The target is a guanylate cyclase domain-containing protein from Actinomadura.

Target sequence: MMEADPTAEMSPSRRARRAVNVHPPDPVAMQREFGPSMHTTLLAVDIGSFGRLDRDDLAQLHVRRHMYQLLVESFEMTRLPWLDCHREDRGDGALIIAPPEVPATDFLDPLAHHLTAVLRRYNRLASDAARLRLRLAVHFGLVHRDAHGVAGRSLVHLFRLLEAPAFKRAFAGTGAELGLVVSDQLYQQACASGGLVDPAAYRSVRVNAKETKARAWSWFGH

Starting minibinder: MKRSKEEIKKEIRELIEERTGLKVKTVEFYESFFSNSYYVKAIDKNGEEYEIQVEESGRVLEPSDPDKNSKEIAEIIQEVLSR

Here is the predicted structure of the unmutated complex.
Amino acid sequence: MMEADPTAEMSPSRRARRAVNVHPPDPVAMQREFGPSMHTTLLAVDIGSFGRLDRDDLAQLHVRRHMYQLLVESFEMTRLPWLDCHREDRGDGALIIAPPEVPATDFLDPLAHHLTAVLRRYNRLASDAARLRLRLAVHFGLVHRDAHGVAGRSLVHLFRLLEAPAFKRAFAGTGAELGLVVSDQLYQQACASGGLVDPAAYRSVRVNAKETKARAWSWFGH
Amino acid sequence: MKRSKEEIKKEIRELIEERTGLKVKTVEFYESFFSNSYYVKAIDKNGEEYEIQVEESGRVLEPSDPDKNSKEIAEIIQEVLSR
């Protein structure tokens, strides 16, 4: 009985009073036309070798279920707000969009280490067909909501990171439980912030961005 | 007349318990930039727990392959929201 009214403070948007009739257009009208947008941390996860010939439908469901269990556990260990994230299942992986108030660097260290640890624990007892190796891409960028869901160039870049051939080849060659790839923008931000990210543990990797290659950074958890 | 979030959560709890016989431990509302959702934790007579998170649209955010009880909870949430 200590809370007066928890719902009054949760107004979804605070409308700016309409500016006088000079350009640029009224911000509220622009949001209605193009949908709302925000800058936040974007994560994409994929299960390594999901479609292996020795993995039948039940085994695929089993590894998908455990991917989510281990993601949730790693988020809890990192004190990241799983239930507040927007999440989309992709069959062999997931898209996770974090609330913007969570610092983007929290999704690098210690999350990557916690996820590696829970993957290793799971794999110790897993059969070969149930073994889980994950690729994780992390990017900070602008996303939009429209009538069909989430959209934006940052999501395109996120999946280009995740699917980068150089990253996938390096991951396949390491035997690591987790491969992490981070956009250059976020990596540089994390290094400059003086946080827990160890730059020496990362290696640069080139990722195709239209007609040019963009720099990104990989990390492998053993 | 629009119901408060607390009224909706109460209706969800009551209808789940009435129709499924599960005991509802919690009903929580989550508001995000992209969607709103409800999280439910319920327990059956054998002590088995069911956790499900469902968007207001009816899309199940978690679990990725819901069992029969989780699907029924999702349907009940949708029924309450449609009132």

All structures and outcomes here are computed predictions, and real binding may differ.

Problem: The binder's loop residue Phe34 nestles among target Met38, His86, Ile97, Val143, Arg145 and Val150, with a backbone hydrogen bond to Arg145. What does histidine in its place do?

Solution: Predicted binding is greatly reduced, and no reliable pose emerges. Histidine is probably too polar for this largely hydrophobic patch.

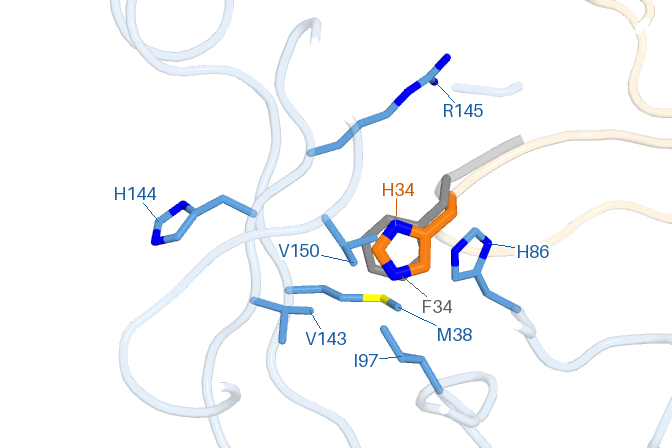
Histidine (orange) in place of Phe34 (gray), overlaid on the earlier pose, with target residues including Ile97, Val143 and Val150 in blue. The close-ups each come from a single predicted structure, whose polar contacts are dashed; the discussion ignores those that don't recur across predictions.

Problem: Next door, binder Phe33 rests against target Pro36, Ser37 and Met38. How does lysine fare there?

Solution: The mutant scores far below the incumbent, the best design so far. Its placement is uncertain, but a charged side chain may suit this nonpolar contact poorly.

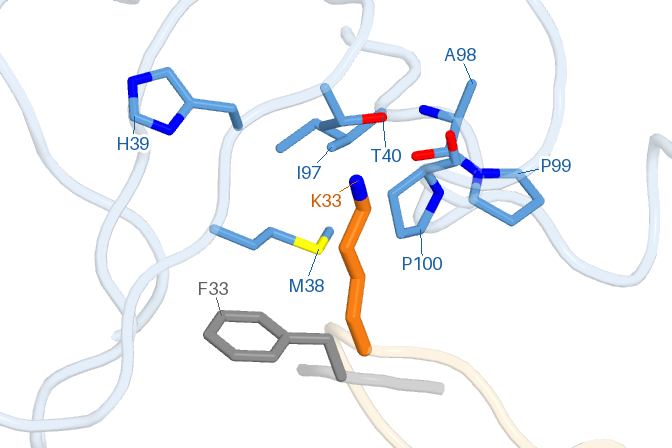
Lysine in place of Phe33, overlaid on the earlier pose near target Met38, Ile97 and Pro99.

Problem: What about uncharged asparagine in place of Phe33, facing the same target residues?

Solution: This too is predicted to weaken binding greatly, leaving no dependable pose. Lost hydrophobic surface could explain both results.

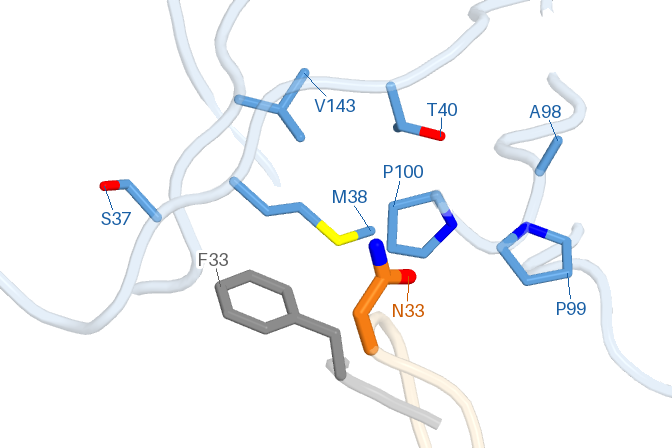
Asparagine in place of Phe33, overlaid on the earlier pose near target Ser37, Met38 and Pro99.

Problem: In another binder loop, Arg59 hydrogen-bonds to the backbone of target Arg87. What happens with proline here?

Solution: It scores far below the incumbent and cannot be placed with confidence. Proline cannot donate that bond and may also distort the loop.

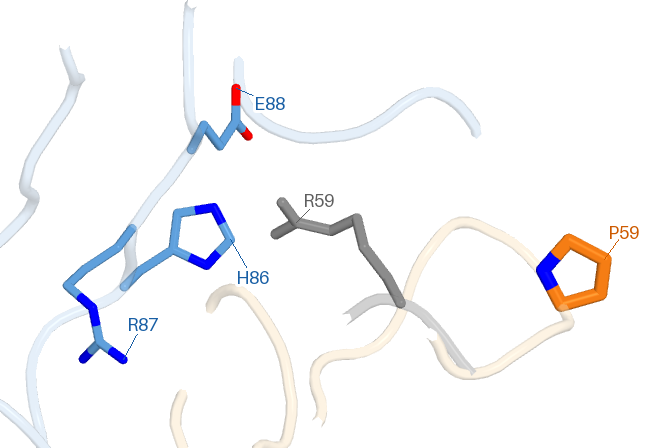
Proline in place of Arg59, overlaid on the earlier pose beside target His86, Arg87 and Glu88.

Problem: The binder's loop residue Ser35 only grazes target His86. What does glycine in its place do?

Solution: Predicted binding is essentially unchanged, and the incumbent stays. Glycine brushes target Arg145, while binder Arg59 gains a hydrogen bond to target His86 and binder Ser64 meets target Asp89. The serine side chain seems to contribute little.

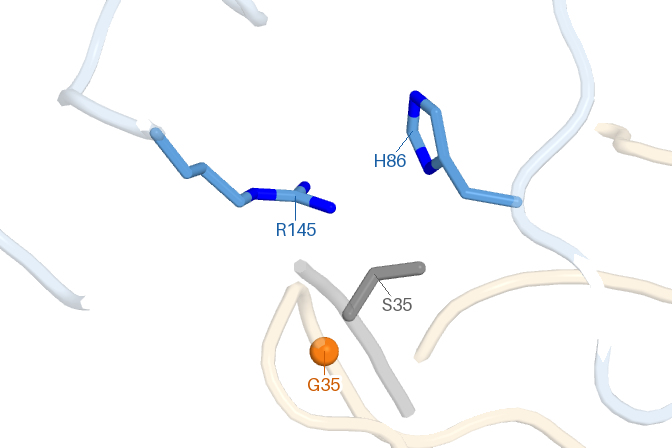
Glycine in place of Ser35, with target His86 and Arg145.

Problem: Binder Arg59 bonds to the backbone of target Arg87, and binder Leu61, in the same loop, leans on that residue. What follows from histidine in place of Arg59 plus valine in place of Leu61?

Solution: Predicted binding is reduced, with no trustworthy pose. The shorter side chains may reach the target less well, though neither can be blamed alone.

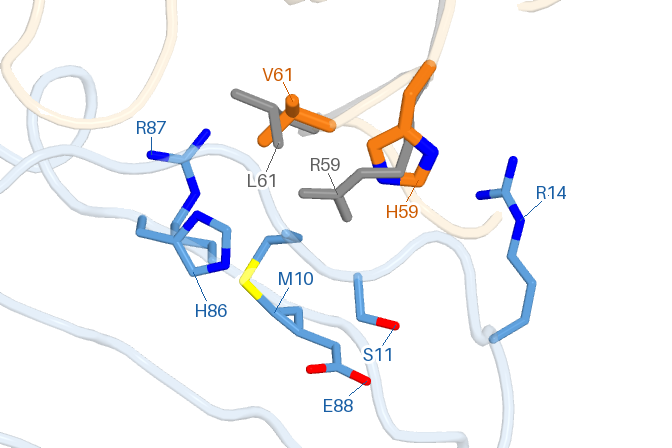
Histidine and valine in place of binder Arg59 and Leu61, with target residues including His86, Arg87 and Glu88.

Problem: The binder's loop residue Ser32 lightly touches target Asp84. How does asparagine compare?

Solution: It scores far above the incumbent and is carried forward. Asn32 skims target Asp84, Cys85 and His86. Its longer amide may suit this stretch of backbone, but such faint contacts do not explain so large a gain.

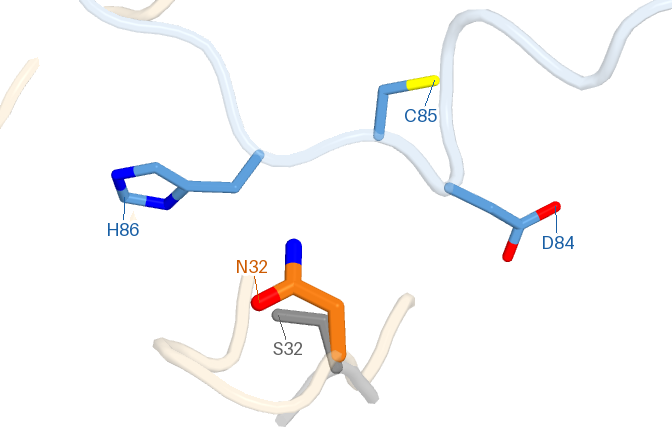
Asparagine in place of Ser32, with target Asp84, Cys85 and His86.

Problem: Lys9, in the binder's first helix, has no lasting target contact. Binder Phe33 lies against target Pro36, Ser37 and Met38, its backbone now bonding to Arg145. What comes of glutamate in place of Lys9 and isoleucine in place of Phe33?

Solution: Predicted binding is improved, and both are kept. Ile33 sits against target Met38, His86 and Pro99, and binder Asn32 hydrogen-bonds to the backbone of target Leu83 and Cys85. Binder Phe34 trades target Met38, His86 and Ile97 for His144. A branched hydrophobic residue may seat the loop better, but neither substitution is tested alone.

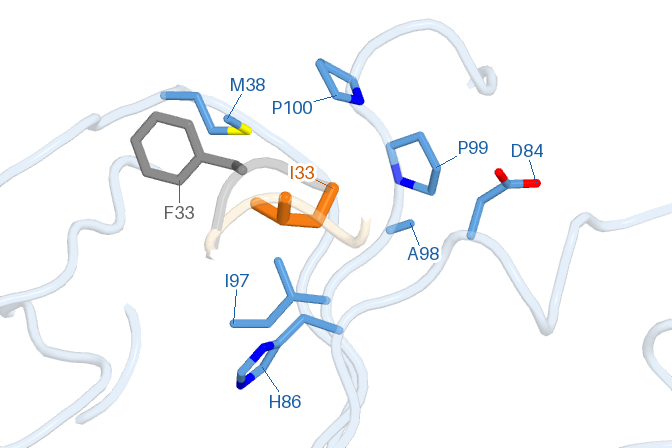
Isoleucine in place of Phe33, with target residues including Met38, His86 and Pro99.

Problem: Tyr39, on the binder's second strand, presses against target Leu83. What if arginine takes its place?

Solution: The mutant scores far below the incumbent. No credible pose is found, and a charged group is probably a poor partner for leucine.

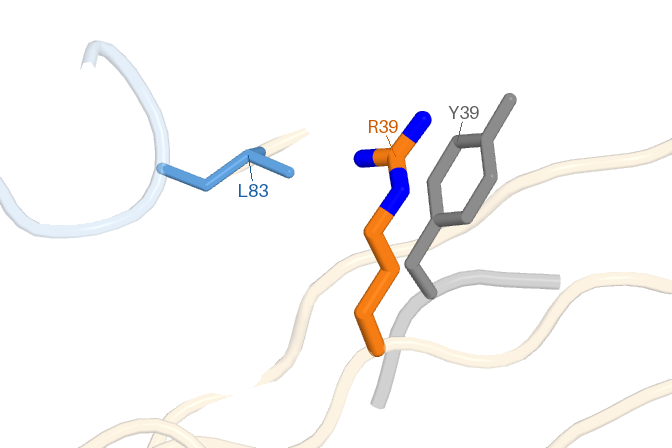
Arginine in place of Tyr39, with target Leu83.

Problem: The binder's loop residue Glu62 hydrogen-bonds to target Trp82 and forms a salt bridge with target Arg87. How does leucine do here?

Solution: Predicted binding is sharply reduced. Leucine makes only glancing contact with both residues and can form neither bond, which likely explains the drop.

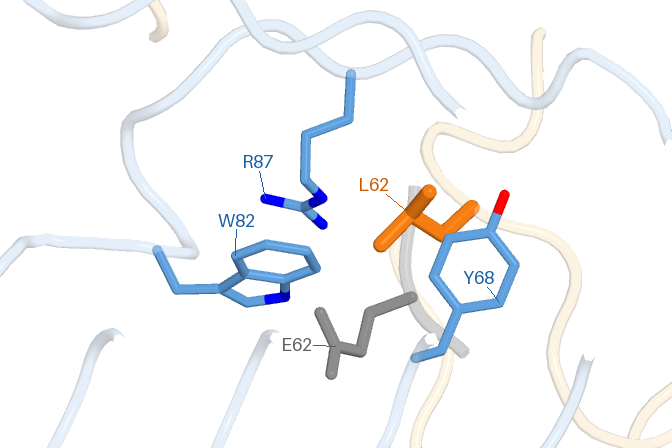
Leucine in place of Glu62, with the old binder overlaid on the new pose near target Tyr68, Trp82 and Arg87.

Problem: Pro66, in a binder loop, makes no consistent contact with the target. What does phenylalanine in its place do?

Solution: It is predicted to strengthen binding and joins the incumbent. The ring lies against Leu61, Arg64 and Arg65 on a target helix, probably burying the leucine and the arginines' nonpolar stems. Binder Glu62 and Pro63 take over from Ser64 in touching target Tyr68, and Pro63 also meets target Asp89.

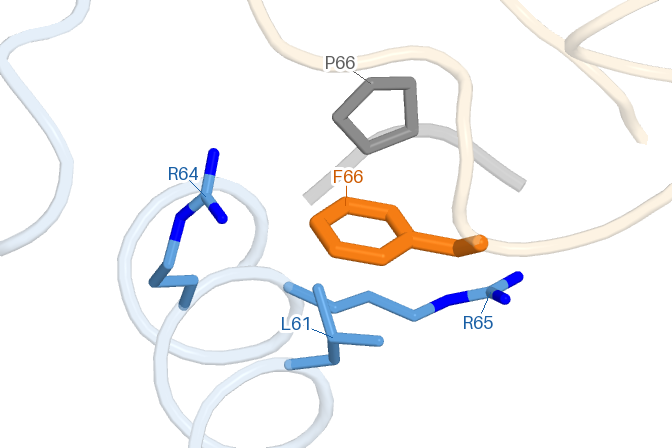
Phenylalanine in place of Pro66, with the old binder overlaid on the new pose near target Leu61, Arg64 and Arg65.

Problem: The binder's own Leu61 rests on target Arg87. What is the effect of lysine in its place?

Solution: The mutant scores below the incumbent. Lysine still lies along Arg87, but binder Asn32 loses both hydrogen bonds to the target backbone. Repulsion between the positive charges may unsettle the fit.

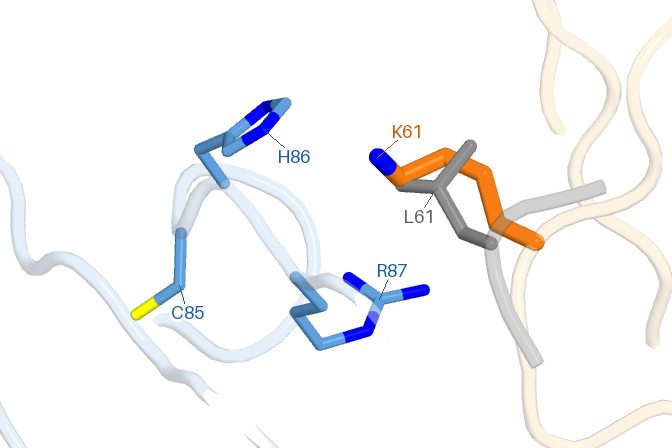
Lysine in place of binder Leu61, with target Cys85, His86 and Arg87.

Problem: Binder Arg59 bonds to the backbone of target Arg87, while the binder's loop residue Pro63 contacts target Arg64, Tyr68 and Asp89. What about histidine in place of Arg59 with tyrosine in place of Pro63?

Solution: Together they are predicted to weaken binding greatly. His59 keeps the bond and touches target Glu88, whereas Tyr63 has no stable contact and binder Glu62 leaves target Tyr68. Losing the proline's fit is a plausible cause, though the two effects cannot be separated.

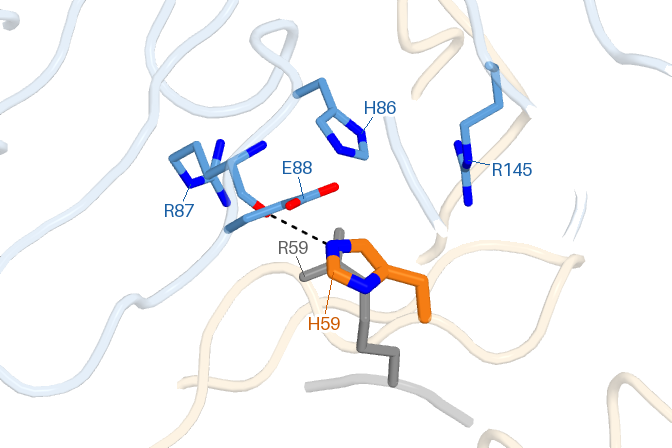
Histidine in place of Arg59, with target His86, Arg87, Glu88 and Arg145.

Problem: What happens with only aspartate in place of Pro63, which sits against target Arg64, Tyr68 and Asp89?

Solution: Predicted binding is greatly reduced. Asp63 holds no steady contact, the binder shifts, and its Phe66 loses target Leu61 and Arg64. Proline's compact, rigid ring probably both fills this spot and positions the loop.

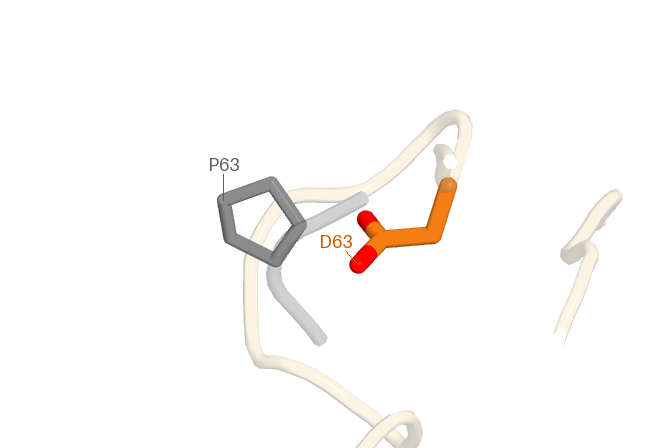
Aspartate in place of Pro63, with the old binder overlaid on the new pose and no target residue near enough to draw.

Problem: How does alanine fare in place of Tyr39, the binder residue covering target Leu83?

Solution: It scores below the incumbent. Alanine still touches Leu83, but the pose moves and binder Asp67 loses its salt bridge to target Arg65. Taken with the arginine result, this suggests that a broad, uncharged side chain steadies the binder here.

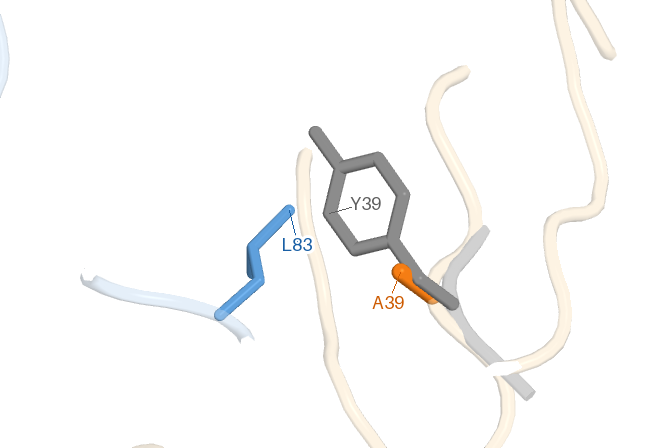
Alanine in place of Tyr39, with the old binder overlaid on the new pose beside target Leu83.

Problem: Gln53, on the binder's third strand, touches target Leu83 and hydrogen-bonds to its backbone and to target Arg87. What does methionine do in its place?

Solution: The mutant scores far below the incumbent. Methionine scarcely meets either residue, and binder Asn32 loses its bonds to the target backbone. Similar size apparently cannot make up for an amide that both donates and accepts hydrogen bonds.

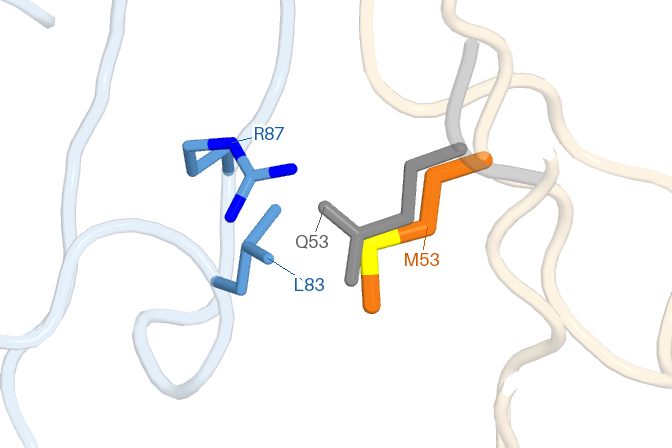
Methionine in place of Gln53, with target Leu83 and Arg87.

The best design has glutamate in place of Lys9, asparagine in place of Ser32, isoleucine in place of Phe33 and phenylalanine in place of Pro66. It scores far above the start, with a confidently predicted interface.

Final sequence: MKRSKEEIEKEIRELIEERTGLKVKTVEFYENIFSNSYYVKAIDKNGEEYEIQVEESGRVLEPSDFDKNSKEIAEIIQEVLSR

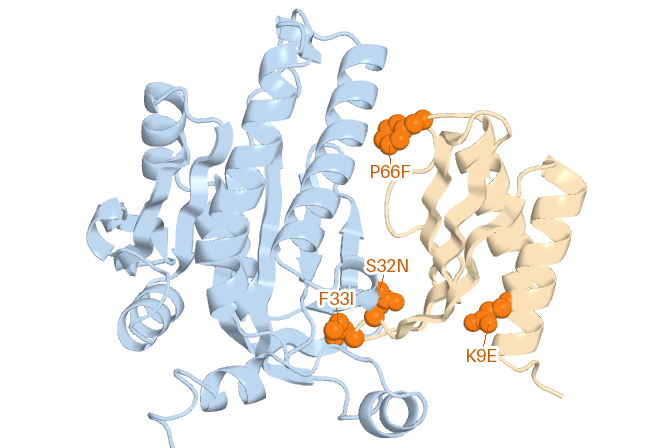
The final complex, with the target pale blue, the binder pale orange and the substituted side chains as orange spheres.

Against this target, the predictions favor hydrophobic anchors in separate areas. Binder Phe34 fills the patch around target Ile97, Val143 and Val150, with binder Ile33 beside target Met38 and Pro99. The binder's aromatic Tyr30 and Tyr39 cover target Leu83, and its Pro63 and Phe66 lie along the target helix bearing Arg64 and Tyr68.

They also favor matched polar partners: amides at binder positions 32 and 53 for the target backbone around Leu83 and Cys85, glutamate at 62 for the charge of target Arg87, and probably a hydrogen-bond donor at 59 for that arginine's backbone. On the binder, they disfavor polar replacements at 33 and 34, a charged or tiny residue at 39, a positive charge at 61, nonpolar replacements at 53 and 62, introducing proline at 59 and removing it from 63.